Side-chain swaps in a nanobody against a cupin domain protein

The target was a cupin domain protein from Candidatus Methanofastidiosa.

Target sequence: MPFKNLKDIEEKVIYPGYKAKFIHSENITLAHWTIEEGSSFPEHFHENEQILSVLEGKLELRIGDKTKILKQGEAAIIPPYIAHSGKAIKKTNAIDVFYPLRRDYF

Starting nanobody, numbered sequentially along the chain: EVQLVESGGGLVQPGGSLRLSCAASGYTLSDNLAGWYRQAPGKGREFVAAIKRGGGTHYADSVKGRFTISRDNSKNTVYLQMNSLRAEDTAVYYCAAVGGKRGIKAYWGQGTQVTVSS

Computed backbone of the complex, before any changes:
Amino acid sequence: MPFKNLKDIEEKVIYPGYKAKFIHSENITLAHWTIEEGSSFPEHFHENEQILSVLEGKLELRIGDKTKILKQGEAAIIPPYIAHSGKAIKKTNAIDVFYPLRRDYF
Amino acid sequence: EVQLVESGGGLVQPGGSLRLSCAASGYTLSDNLAGWYRQAPGKGREFVAAIKRGGGTHYADSVKGRFTISRDNSKNTVYLQMNSLRAEDTAVYYCAAVGGKRGIKAYWGQGTQVTVSS
């Protein structure tokens, strides 16, 4: 069924304060994040290229040696294997897109 | 407790070779993404090479063709063979690995110094 409704998708807790609903296609994973204020995601890396787009709130991202607080309408490109971490300054809603699929999120 | 311990760094002339080793304890490297990163003075930590759970490899463009990452599962060790070394390769080299479940946290070694100079 090619049509998806977020209301029908189970929300998963990935890390304390980081919850997401996932849509997996043949090649791409899309995540709808709800991130609680003050929540930190530890520094990590993965093979997947990632685009993170902030829809609401404020999310501080460190990507390699660069750091920025992203707000509504701002996005970041995280190349494959680049170490990155995050902290929600305010409660944040964001979309992540991953290529290839994030099979560890299934 | 997870530990990653790098060894094999040293002083080498341009065009020379070194092999770095990363021994893991409290952590199974064969089940996980592992890699090498480096940091030169005044710069951020730079990706060098990675080896995936299935054995597939990936390299930064600056080292492709000169460096080879490999893994010995029986010794729980990841290697970086560095050939045709250049002054630009001078850095502290870090072994890194990501936990098997969900890949939530990276573990880093303390680093080993590689110096390429005449």

All structures and effects on binding described here were inferred by computation, and none was measured.

1. The first mutant carried R102->N in the binder's CDR3, where the arginine lay against target I14. The predicted effect was neutral, and the starting design remained the reference. The asparagine only brushed the target's V13, I14, R102, D104 and Y105, suggesting that the arginine's contact had contributed little.

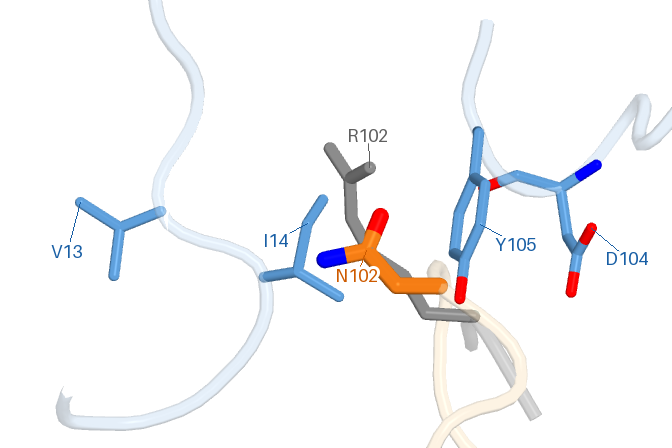
R102->N near target V13, I14, D104 and Y105, with the old side chain gray, the new one orange and target residues blue. These views use one predicted model apiece and draw its polar contacts as dashes; a bond that most other predictions lack is treated as absent in the text.

2. This mutant combined K52->H in CDR2 with I104->V in CDR3. The lysine had formed a salt bridge with target E47, and the isoleucine had rested on target I14 and Y15. The predicted effect was positive, and the mutant became the reference. H52 contacted and hydrogen-bonded to both E47 and Y81, while V104 sat against Y15, F41 and P42. A ring bridging two polar groups and a compact hydrophobe among target rings were both plausible gains, but neither swap was tested alone.

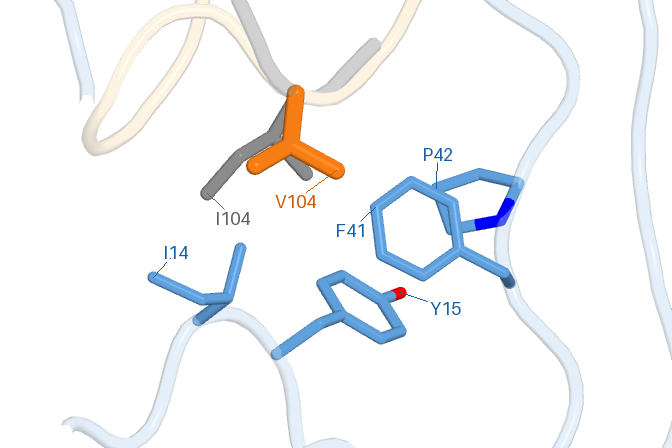
I104->V with target I14, Y15, F41 and P42.

3. L33->F replaced a CDR1 leucine that touched target F45, H46 and Y81. The predicted effect was strongly negative. No reliable binding arrangement emerged, possibly because a broad, rigid ring could not reproduce the leucine's fit among three aromatic side chains.

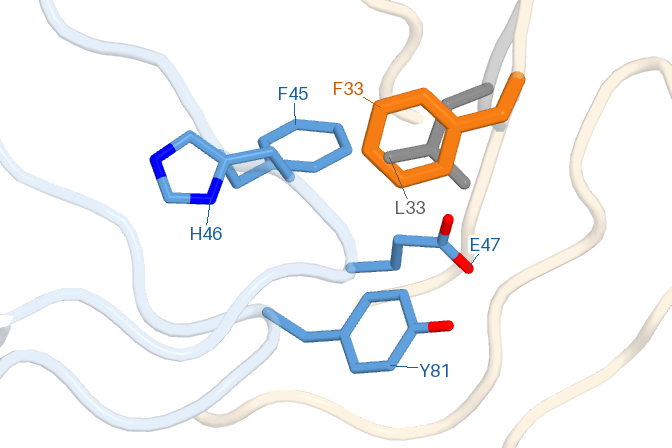
L33->F with target F45, H46, E47 and Y81.

4. Binder A106, in CDR3, leaned on target F45 and shared a backbone-to-backbone hydrogen bond with target E43. Swapping it, A106->H, had a large negative predicted effect. The complex could not be modelled with confidence. Where two backbones approached so closely, there was probably little room for a ring.

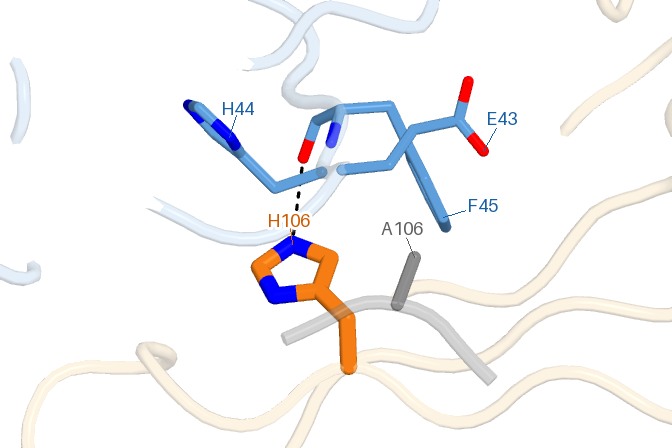
A106->H with target E43, H44 and F45.

5. A96->Q altered another CDR3 alanine in contact with target F45. The prediction was sharply negative and yielded no dependable placement of the binder. Glutamine's length and polar amide may both have been ill suited to a tight spot beside a phenyl ring.

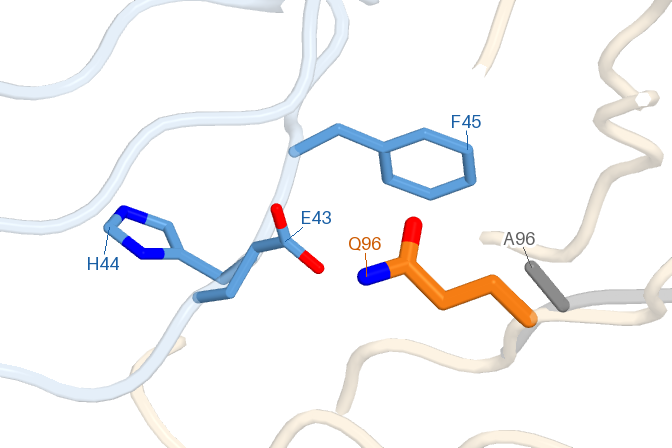
A96->Q with target E43, H44 and F45.

6. In CDR2, A50->L enlarged a side chain that met target Y81. The predicted effect was negative. Leucine reached F45 as well as Y81, and binder V104 picked up target I14. However, V104 left P42, and binder A106 and W108 both lost their hydrogen bonds to target E43. The added bulk seemed to gain local contact at the expense of the fit elsewhere.

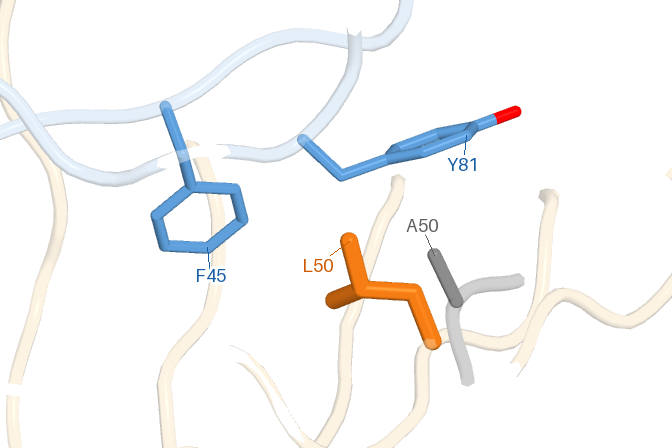
A50->L with target F45 and Y81.

7. A34->N changed a CDR1 residue that had no persistent contact with the target. The predicted effect was positive, and this mutant took over as the reference. The asparagine made no lasting contact either, so the contacts did not explain the gain. An influence on neighboring binder L33 was conceivable but unproven.

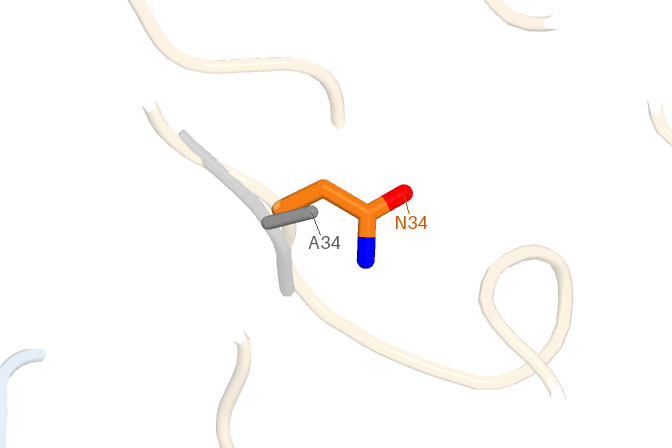
A34->N, with no target residue close enough to be drawn.

8. R102->Y returned to the binder's CDR3 arginine, which in the current reference held no stable contact with the target. Here the predicted effect was negative. The tyrosine settled against target I14 and Y105, while binder V104 lost target P42. Unlike the lightly touching asparagine tried earlier, the ring may have drawn the loop away from a more useful position.

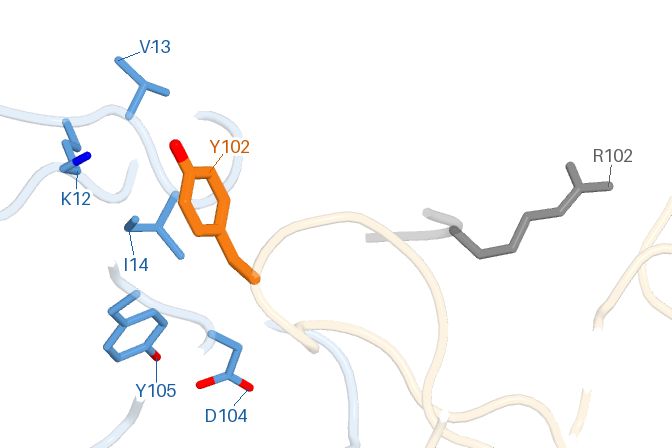
R102->Y with target K12, V13, I14, D104 and Y105, the old binder laid onto the new pose.

9. L33->H put an imidazole in place of the binder leucine lying against target F45, H46 and Y81. A large negative effect was predicted, and the model gave no trustworthy complex. Histidine, smaller and more polar than phenylalanine, had fared like it, which suggested that leucine's particular aliphatic shape mattered.

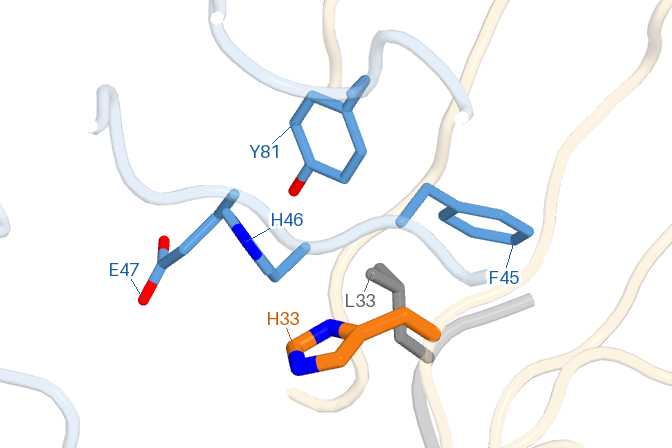
L33->H with target F45, H46, E47 and Y81.

10. The next swap, A106->Y, removed the binder alanine that touched target F45 and bonded through its backbone to target E43. The predicted effect was heavily negative. The binder shifted, the tyrosine lay against target F41 and H44, and binder V104 lost its hold on Y15, F41 and P42. As with histidine, the ring appeared too large for the original arrangement.

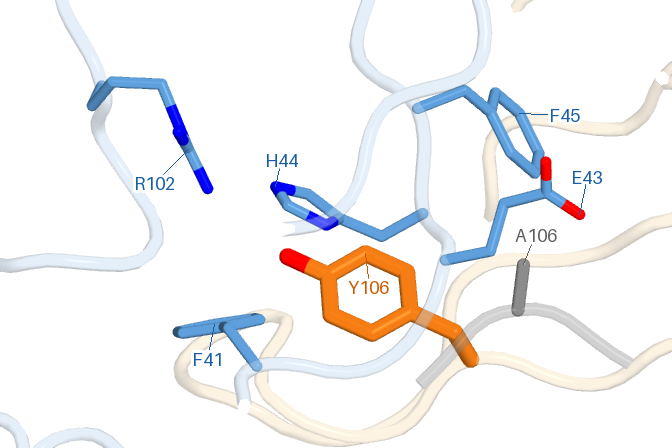
A106->Y with target F41, E43, H44, F45 and R102.

11. A96->V added two methyl groups to the binder alanine facing target F45. In the prediction, the effect was strongly negative. Valine kept that contact, and binder Y37 gained a hydrogen bond to the backbone of target A83. But binder A106 lost F45, and binder W108 lost both F45 and A83. Even modest, nonpolar growth apparently crowded the neighbors off the target.

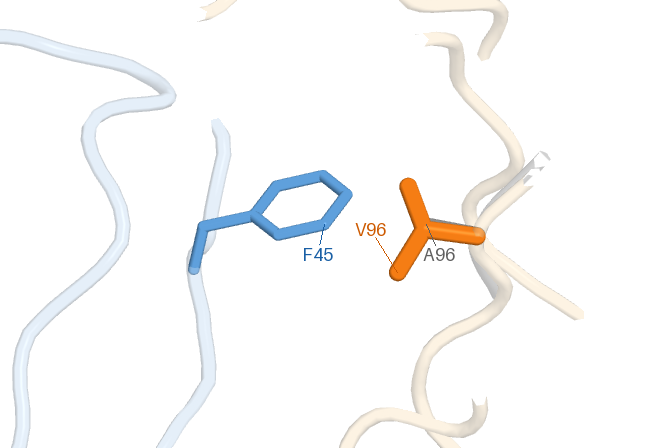
A96->V with target F45.

12. A97->L lengthened a CDR3 residue that only grazed target F45. The predicted effect was negative. Leucine made no firmer contact, binder W108 lost target A83, and binder R102 came near target K12, another positive charge. The damage was probably indirect, through a disturbed CDR3.

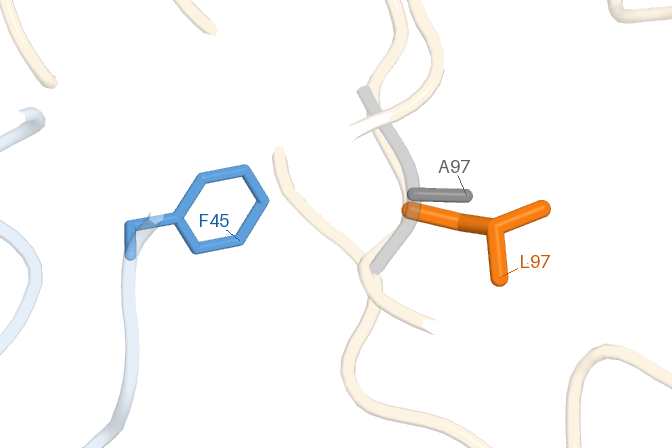
A97->L with target F45.

13. Two binder side chains were trimmed together by L33->A and V104->A. The leucine had touched target F45, H46 and Y81, and the valine target Y15, F41 and P42. The predicted effect was severely negative, with no credible bound structure. Removing hydrophobic surface from two patches was a likely cause, though the cost could not be divided between the swaps.

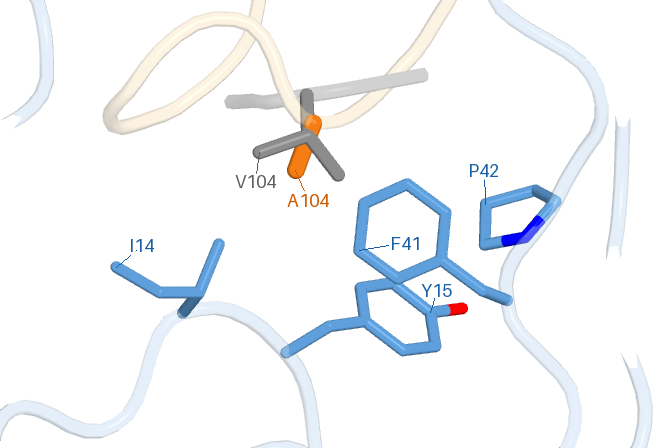
V104->A with target I14, Y15, F41 and P42.

14. L33->I and V104->S changed the same binder pair, which met target F45, H46 and Y81 on one side and Y15, F41 and P42 on the other. Again the predicted effect was strongly negative. I33 merely skimmed F45, and S104 made only faint contact with target E43 and H44. Binder H52 no longer rested on Y81, and binder R102 approached the like-charged target K12. Isoleucine's earlier branch point and serine's small, polar side chain could each have contributed.

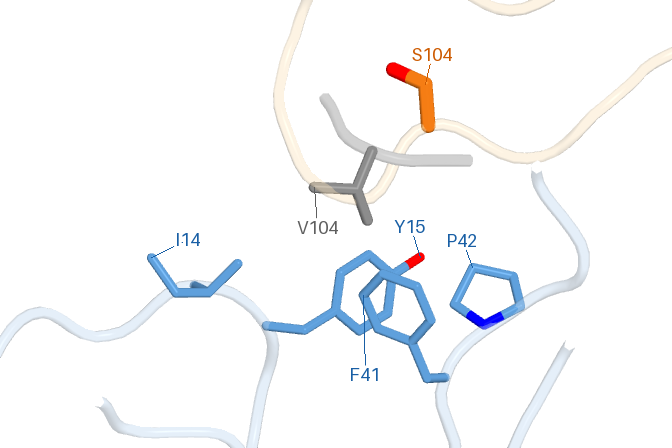
V104->S with target I14, Y15, F41 and P42.

15. With A96->P, the binder alanine beside target F45 became a proline. This had a large negative predicted effect. Proline still touched F45, and the backbone of binder G44 gained a hydrogen bond to target D65, but binder V104 lost P42 and binder W108 lost A83. Like glutamine and valine, proline presumably took up too much room, and it may also have strained the backbone.

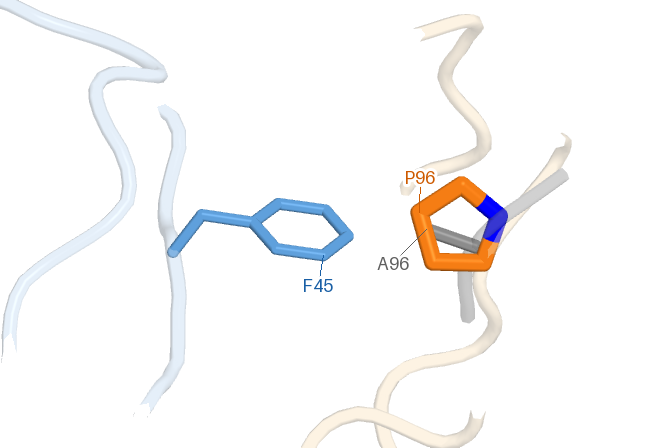
A96->P with target F45.

16. G56->R introduced a side chain at a CDR2 position that had no consistent target contact. The predicted effect was positive, making this mutant the reference. The arginine formed a salt bridge with target E47. Its reach and charge probably restored the kind of ion pair given up with binder K52, this time with H52 in place.

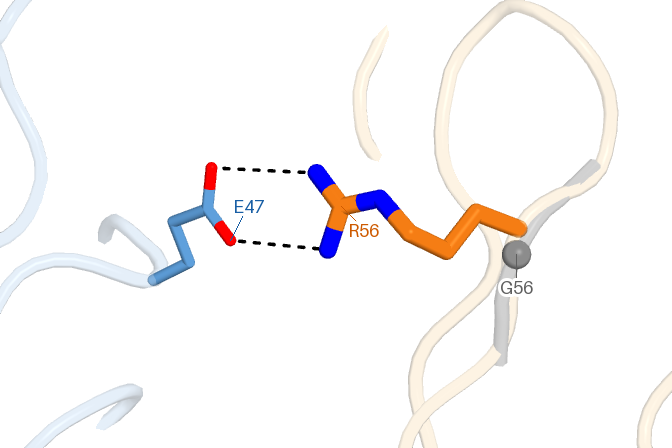
G56->R with target E47.

17. L33->I was paired with V104->Y, replacing the binder leucine at target F45, H46 and Y81 and the valine at target Y15, F41 and P42. The predicted effect was negative. Isoleucine again barely reached F45, while tyrosine contacted target I14, F41 and Y105 and missed Y15 and P42. The loss was smaller than with the serine pairing, hinting that hydrophobic surface helped at position 104, but the references differed and neither swap was isolated.

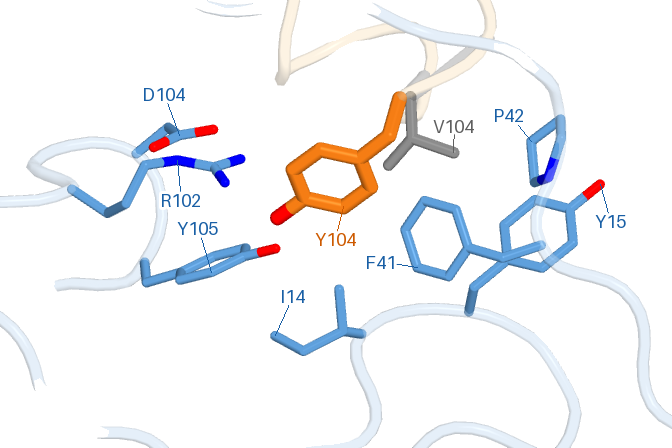
V104->Y with target I14, Y15, F41, P42, R102, D104 and Y105.

The best design overall was mutant 16, which carried A34->N, K52->H, G56->R and I104->V. Its interface was modelled with confidence, and its predicted advantage over the start was large.

Final sequence: EVQLVESGGGLVQPGGSLRLSCAASGYTLSDNLNGWYRQAPGKGREFVAAIHRGGRTHYADSVKGRFTISRDNSKNTVYLQMNSLRAEDTAVYYCAAVGGKRGVKAYWGQGTQVTVSS

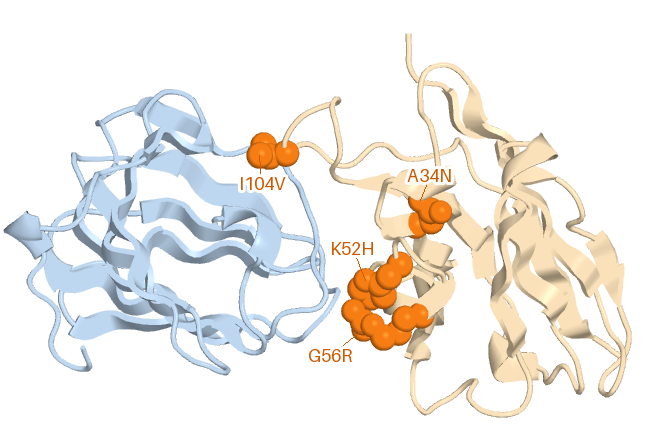
The final complex, with the target pale blue, the binder pale orange and the side chains that differ from the start as orange spheres.

The predictions favored a close, largely nonpolar fit around target F45 and Y81. Binder L33 and Y37 contacted both residues, with Y37 hydrogen-bonding to the backbone of Y81. Binder A96, V98, A106 and W108 surrounded F45, while F47, A50, H52 and H58 met Y81. Leucine was preferred at binder position 33 and alanine at 50, 96, 97 and 106, where every enlargement tried was unfavorable.

Around that center, the predictions favored polar and positive partners for the target's glutamates. Target E47 was met by binder H52 and R56. Target E43 formed a salt bridge with binder R45 and hydrogen bonds with W108 and the backbone of A106. The target's Y15, F41 and P42 patch accommodated a compact hydrophobe, binder V104, with K105 also resting on P42. Asparagine was favored over alanine at binder position 34 for reasons that remained unclear.

The changes to avoid, by these predictions, were rings at binder positions 33 and 106, tyrosine at 102, and shrinking 33 and 104 together. New contacts did not pay when they came at the cost of existing ones with target P42, E43 or F45.